# Nanobody substitutions at a helix-turn-helix domain

The site posed a problem of mixed chemistry: a binder had to cover a nonpolar helix face while accommodating lysines on one side and a stretch bearing glutamates on the other. The target was the XRE-family helix-turn-helix domain of a DNA-binding transcriptional regulator from Allisonella histaminiformans, and the binder was a nanobody. Every structure and binding outcome described here was computed, not measured.

Target sequence: MNAKELIGEMVNERMAKGWTQYRLAKKSGISREAIAKIERGNRTPNLTTFIVLMGAMGIEIELKKESEKK

Starting nanobody: QVQLVETGGGLVQTGGSLRLSCKASGRGFDVYAAGWFRQAPGKERDFVAKINSNGRTTTYADSVKGRFTISRDNASNMVYLLMNNLKPEDTAVYYCAAGLPVKTTYTYESLYLYWGQGTQVTVSS

In silico complex, binder last:
């Protein structure tokens, strides 16, 4: 999964929750204008911004090592 | 954008207890993980405890397990550290920190974006 696909999943989650960009802005502390630019592809979010937007929607990114499959 | 202020430090005898409080201001604090770190004079700052954004998952340094309890109240933007059975080696400045909302076993300081100014805890023998 590449960066564009990850941003697409973020947009899909906001829309699935029925949240406006305004509601996501209020919850996350990220401006609605920045969210709109990110969703349109006019702005690439830094890693912190992406993680905070996902966290505001109840999604925690997990860091896992592959070595523990069994 | 998040500001953190610790209170509740002080002088206590070995075996005693203290509860540290951390009040957050700013939007979206309940999105962040929260943690406590401590720094003794002349030493590096060490991880003490962390709690995820909704308060359901906690992690402790081995040296404090069973003695310290981290908790949070998102309605009031507070994070707490209840410290029981205190020992002289617990003497340090304690810092509250707000961190990235990620699932991880890592306890690195670099995961934490906002820091308080610290509160002194001194445990006398």
């Amino acid at each position: 999964m590449n960066a564009k696909e990850l941003i697409g999943e973020m947009v899909n989650e906001r829309m699935a929750k029925g949240w406006t960009q305004y509601r996501l802005a209020k919850k996350s502390g990220i401006s609605r204008e920045a969210i709109a630019k990110i969703e349109r592809g006019n702005r690439t979010p830094n890693l912190t911004t992406f993680i905070v937007l996902m966290g505001a929607m109840g999604i925690e990114i997990e860091l896992k090592k592959e070595s523990e499959k069994k | 954008q998040v500001q953190l202020v610790e209170t509740g430090g002080g002088l206590v005898q070995t075996g005693g207890s203290l509860r540290l409080s951390c009040k957050a201001s700013g939007r979206g604090f309940d999105v962040y993980a929260a943690g406590w770190f401590r720094q003794a004079p002349g030493k590096e700052r060490d991880f003490v405890a962390k709690i995820n954004s909704n308060g359901r998952t906690t992690t402790y340094a081995d040296s404090v397990k069973g003695r310290f309890t981290i908790s949070r109240d998102n309605a009031s933007n507070m994070v707490y550290l209840l410290m029981n059975n205190l020992k002289p080696e617990d003497t340090a400045v304690y810092y509250c920190a707000a961190g990235l909302p990620v699932k991880t076993t890592y306890t690195y300081e670099s995961l934490y974006l906002y820091w308080g100014q610290g509160t002194q805890v001194t445990v006398s023998s």

Residues are numbered sequentially along each chain, not by an antibody scheme. All substitutions were in the nanobody. Each candidate was built from and compared with the reference, the best design so far, and its substitutions were kept only if it became the new reference.

## CDR3 and the helix face

L100F/Y106F was predicted to impair binding severely. In CDR3, Leu100 had rested against target Thr48 and Ile51, while Tyr106 only grazed target Leu63 and Lys65. The candidate could not be docked reliably, so the effects of the new ring and the missing hydroxyl could not be traced.

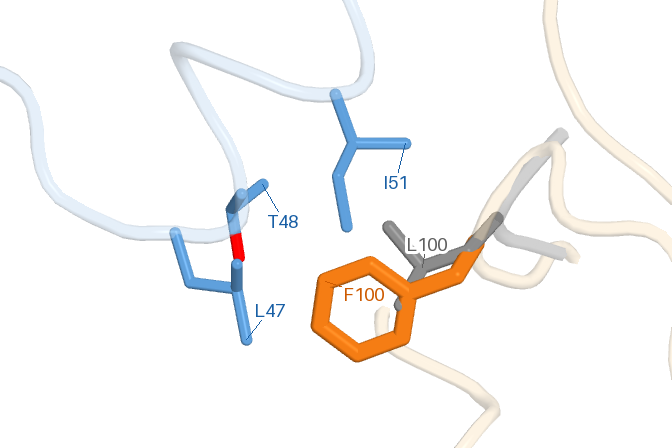
L100F near target Leu47, Thr48 and Ile51, with the old side chain gray, the new one orange and target residues blue. Dashes in these pictures mark polar contacts in a single prediction; the text follows the consensus of the predictions, so the two can differ.

With N52R/L100I/P101L, computed binding fell sharply. Asn52 in CDR2 had been marginal to target Glu60, but Leu100 and Pro101 both lay against target Ile51. No dependable complex emerged. The CDR3 replacements were still nonpolar, so shape or loop geometry may have mattered, although the new arginine could also have contributed.

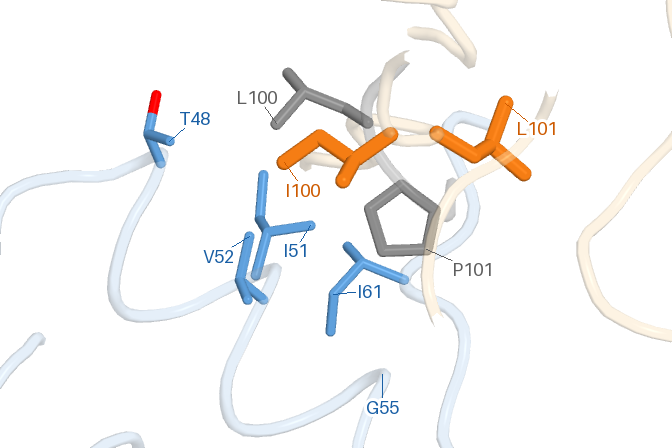
P101L and L100I, laid onto the reference pose, near target Thr48, Ile51, Val52, Gly55 and Ile61.

R27G/L100S was also expected to hurt badly, and left the binding mode unresolved. Arg27 in CDR1 had only skimmed target Ala25, Lys26 and Gly29. A small, polar serine at 100 would cover less of target Thr48 and Ile51, a plausible cost that could not be separated from the flexibility glycine added.

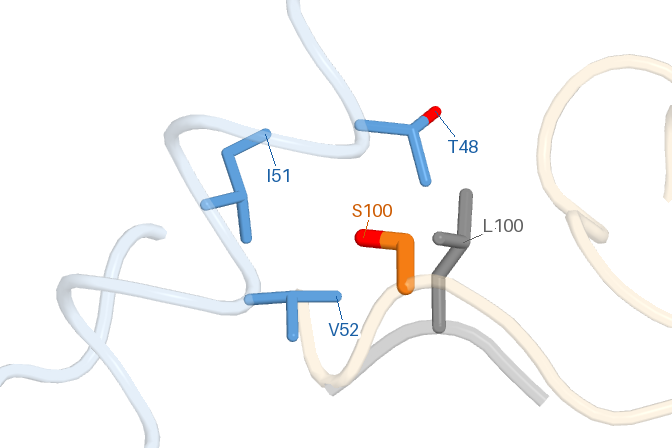
L100S beside target Thr48, Ile51 and Val52.

## CDR1 and the loops along the target

R27L/D30W/V102I improved the modelled interface and became the reference. In CDR1, Asp30 gave up a salt bridge to target Lys27, and Trp30 instead hydrogen-bonded to that residue's backbone and packed against it and Ala56. In CDR3, Val102 had reached only target Ile51, whereas the longer Ile102 also met Ile61 and Leu63. Leu27 stayed peripheral, and binder Val31 lost touch with target Lys27. Greater nonpolar burial probably outweighed the exposed salt bridge, though no substitution was tested alone.

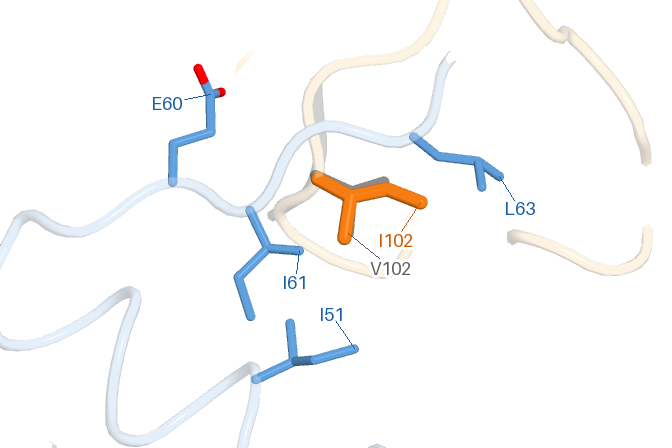
V102I among target Ile51, Glu60, Ile61 and Leu63.

Predicted affinity decreased steeply with L27R/K103I/Y106S, which yielded no credible complex. Position 27 merely regained its starting residue. In CDR3, Lys103 had lain against target Glu60 and Glu62 and made backbone hydrogen bonds with Ile61 and Leu63, while Tyr106 packed on Leu63. Isoleucine could keep such backbone bonds in principle, so the loss of a positive charge beside the glutamates, or of the tyrosine ring, seemed a likelier cause.

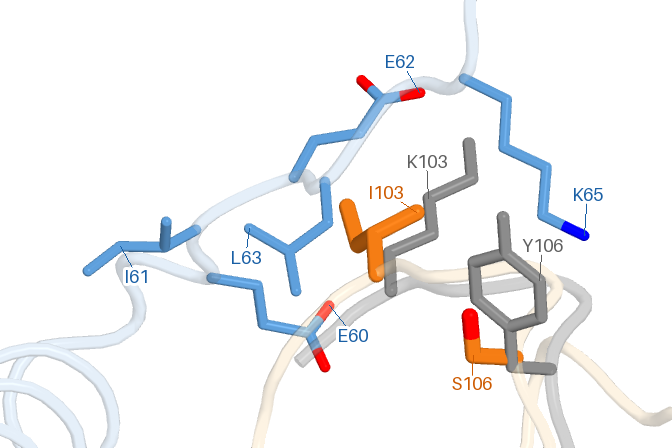
K103I and Y106S along target Glu60, Ile61, Glu62, Leu63 and Lys65.

L100W/Y106F left computed binding essentially unchanged, and the reference was retained. Trp100 kept the leucine's contact with target Ile51, reached Leu47 and hydrogen-bonded to Thr48. Phe106 lay against target Lys65 instead of Leu63. Position 100 could therefore hold a large ring in this background, and neither bulk nor Y106F alone readily explained the earlier L100F/Y106F result.

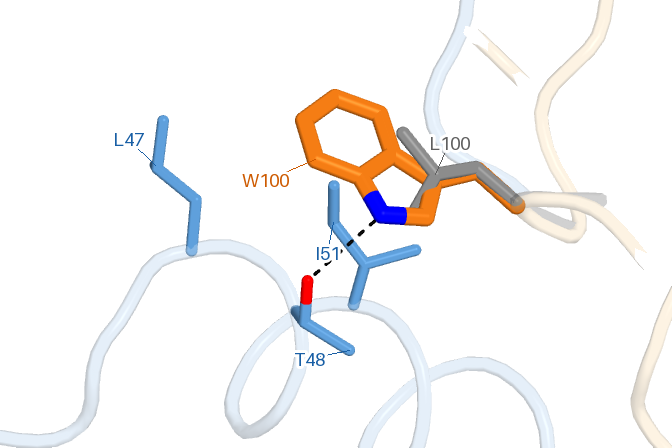
L100W beside target Leu47, Thr48 and Ile51.

The modelled interface deteriorated drastically with P101G/L113I, and no trustworthy pose remained. Pro101 had covered target Ile51 and Val52, whereas Leu113, later in CDR3, only brushed Thr48. Glycine removed both the ring's nonpolar surface and its restraint on the backbone, making it the more likely cause.

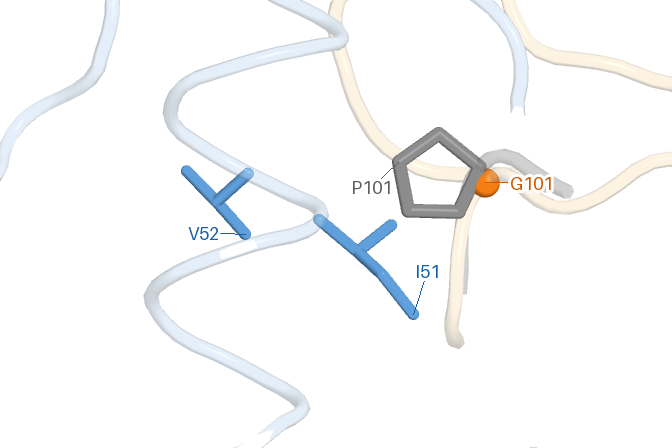
P101G next to target Ile51 and Val52.

## CDR1, CDR2 and the charged margins

Y32W/T57R was predicted to improve binding and became the reference. Thr57 in CDR2 had made no lasting contact, while the long, positive Arg57 formed a salt bridge with target Glu60. In CDR1, Trp32 packed on target Val52 as the tyrosine had, and binder Pro101 lost its contact there. The new charge pair offered the clearest explanation, but the larger ring may have shared in the gain.

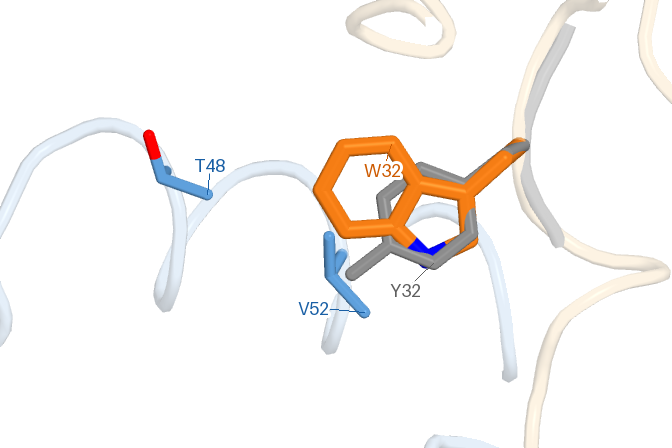
Y32W near target Thr48 and Val52.

Computed binding went far down with L27E/V31A, even though Glu27 formed a salt bridge with target Lys26. Val31 had spanned target Val52, Gly55 and Ala56, and the shorter alanine reached only Ala56. Binder Pro101 gained contact with target Gly55, but Trp30 lost its hydrogen bond, Leu100 left target Thr48 and Ile102 left Leu63. An exposed charge pair apparently could not offset this wider loosening.

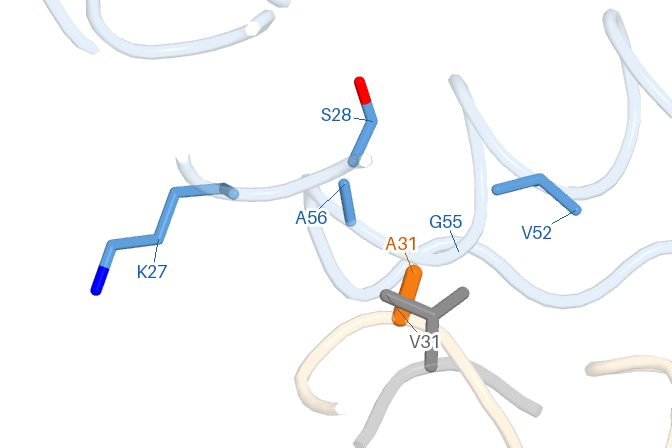
V31A near target Lys27, Ser28, Val52, Gly55 and Ala56.

G28A/W30K was expected to hurt binding. Ala28, like the glycine, hardly engaged target Lys27, Ser28 and Gly29. Lys30 made no persistent contact, forfeiting the tryptophan's hydrogen bond and its packing on target Lys27 and Ala56, although binder Pro101 regained target Val52. Losing the ring and placing a positive charge near a target lysine probably accounted for the decline.

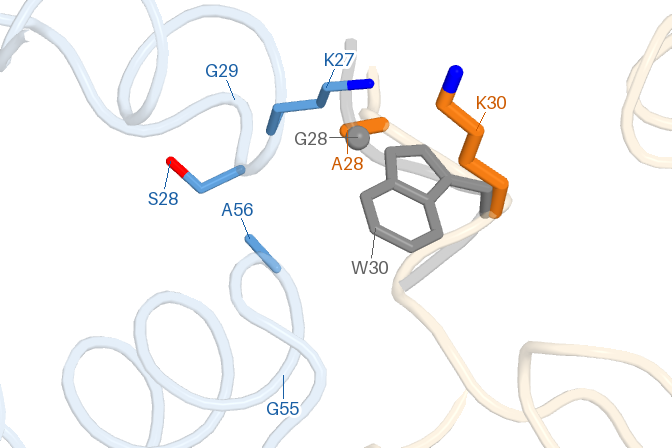
G28A and W30K near target Lys27, Ser28, Gly29, Gly55 and Ala56.

## CDR3 from Ile51 to Leu63 of the target

T104L decreased predicted affinity. Both threonine and leucine at this CDR3 position packed against target Leu63, so the contacts did not explain the difference. Threonine's branching close to the backbone may have suited the extended chain beside binder Lys103.

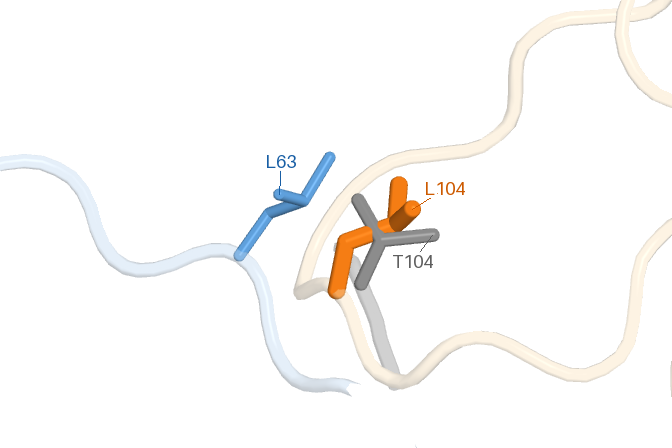
T104L against target Leu63.

P101N on its own was predicted to impair binding severely, with no reliable placement of the nanobody. Proline had rested on target Ile51, where a polar amide would be poorly suited. Because the candidates carrying leucine or glycine here had also fared badly, proline's fixed geometry probably mattered along with its nonpolar surface.

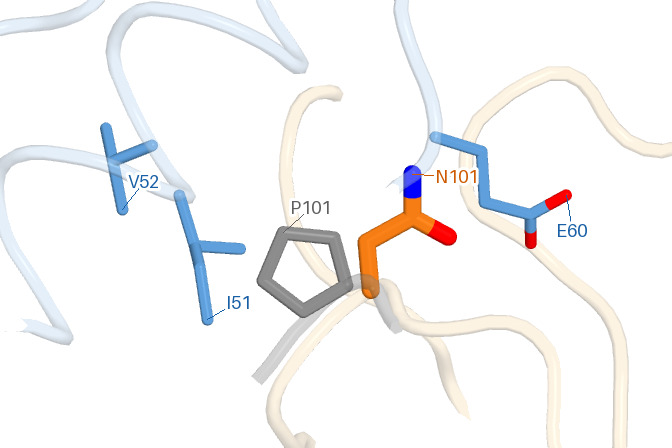
P101N near target Ile51, Val52 and Glu60.

With I102M, the modelled interface deteriorated greatly. Methionine kept target Ile51 and Leu63 but missed Ile61, and binder Lys103 lost contact with target Glu60, while Pro101 picked up Val52. A flexible, unbranched chain seemingly fitted this hydrophobic cluster less well than a compact, branched one.

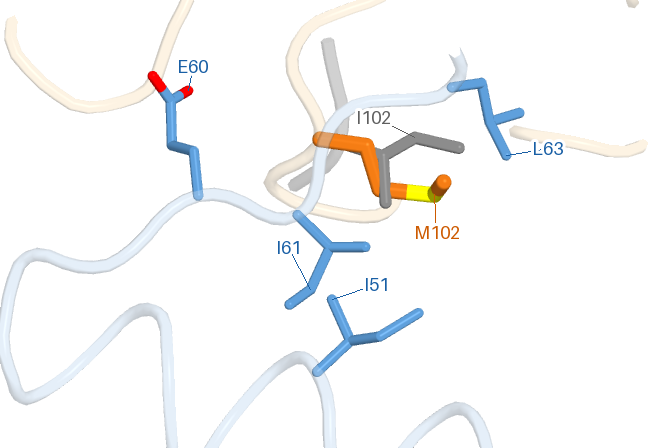
I102M among target Ile51, Glu60, Ile61 and Leu63.

L27F/R57K/I102F sent computed binding sharply down and gave no convincing complex. Leu27 had been peripheral, Arg57 had paired with target Glu60, and Ile102 had fitted among Ile51, Ile61 and Leu63. Lysine preserved the charge with less reach, and phenylalanine at 102 may have been too broad, but any of the substitutions could have been responsible.

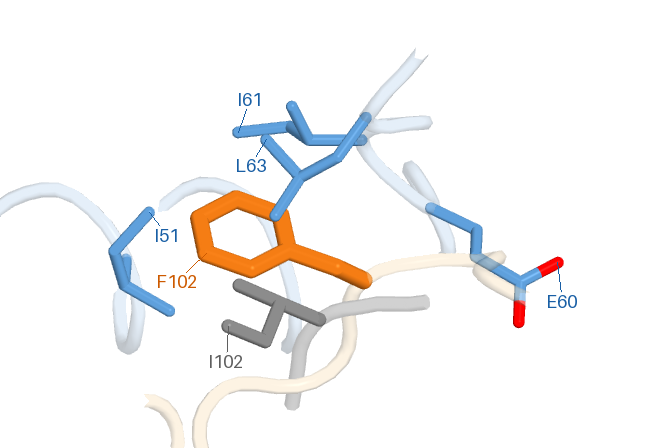
I102F among target Ile51, Glu60, Ile61 and Leu63.

## Around target Thr48 and the CDR1 edge

L100R was expected to hurt severely, and its pose was too uncertain to interpret. Leu100 had packed on target Thr48 in the reference. Since tryptophan had been tolerated, a charge on this largely nonpolar face was a likelier problem than size.

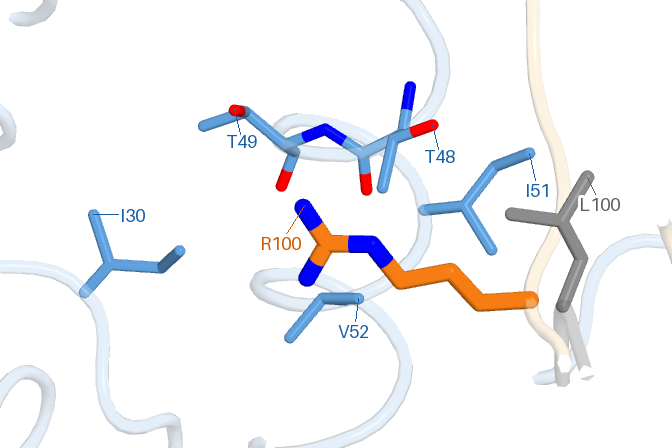
L100R, laid onto the reference pose, near target Ile30, Thr48, Thr49, Ile51 and Val52.

Predicted affinity increased with L113V, which became the reference. Leu113 had by then come to pack on target Thr48. The smaller valine scarcely reached it, while binder Pro101 recovered contact with target Val52. Trimming this side chain may have let CDR3 settle better against the helix.

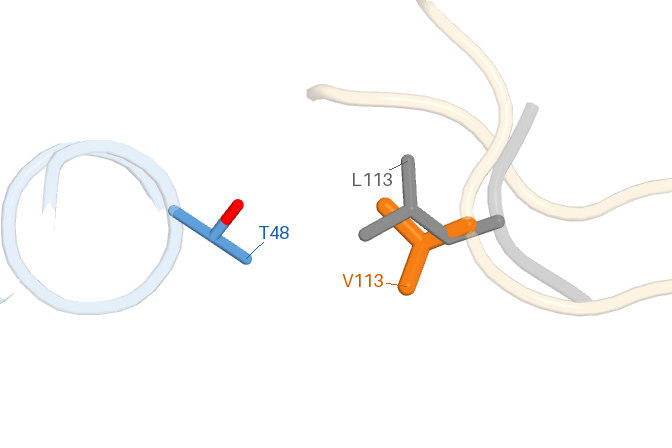
L113V beside target Thr48.

L27Y was predicted to impair binding greatly. Leucine had only brushed target Lys26, Ser28 and Gly29, and tyrosine just skimmed the latter pair. Such slight contacts did not explain so large an effect, which may have arisen within CDR1 itself.

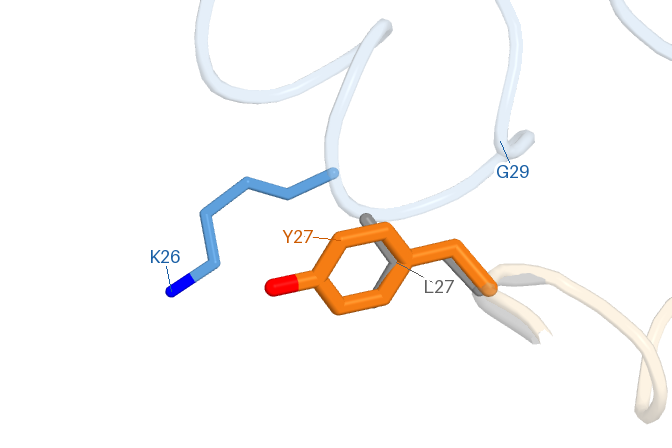
L27Y near target Lys26 and Gly29.

## What the target favored

The best design carried R27L/D30W/Y32W/T57R/V102I/L113V. Its interface was modelled with confidence, and its predicted binding was far better than that of the starting nanobody.

Final nanobody: QVQLVETGGGLVQTGGSLRLSCKASGLGFWVWAAGWFRQAPGKERDFVAKINSNGRRTTYADSVKGRFTISRDNASNMVYLLMNNLKPEDTAVYYCAAGLPIKTTYTYESLYVYWGQGTQVTVSS

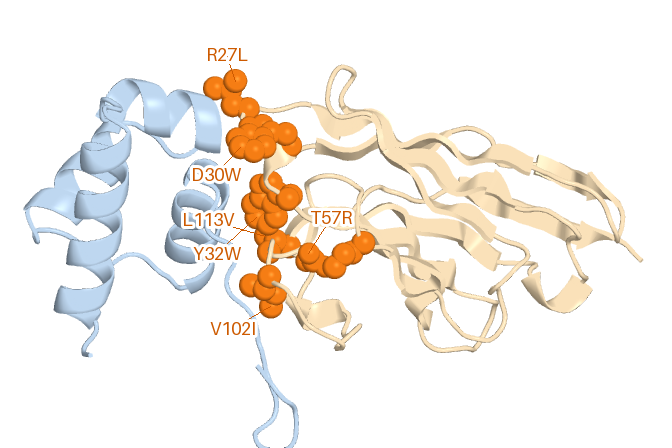
The whole final complex, with the target pale blue, the binder pale orange and side chains that differ from the start as orange spheres.

The predictions favored close nonpolar coverage of the target helix from Thr48 to Ala56. The binder supplied this through Val31, Trp32, leucine at 100 (or tryptophan, alongside Phe106), the rigid Pro101 and a branched Ile102 that linked target Ile51 to Ile61 and Leu63. Next to these, binder Lys103 paired its backbone with target Ile61 and Leu63, supported by Thr104 and a ring at 106. At the margins, the models preferred Trp30 against target Lys27, a long positive side chain at 57 for target Glu60, leucine at 27 and the smaller valine at 113.

The predictions argued against replacing Pro101, putting a charged or small polar residue at 100, using methionine at 102, enlarging Thr104 to leucine or placing tyrosine at 27. Less directly, they discouraged shrinking Val31, exchanging Trp30 for lysine and removing the charge at 103. Overall, they favored a well-fitted hydrophobic center, with salt bridges added only where that packing was preserved.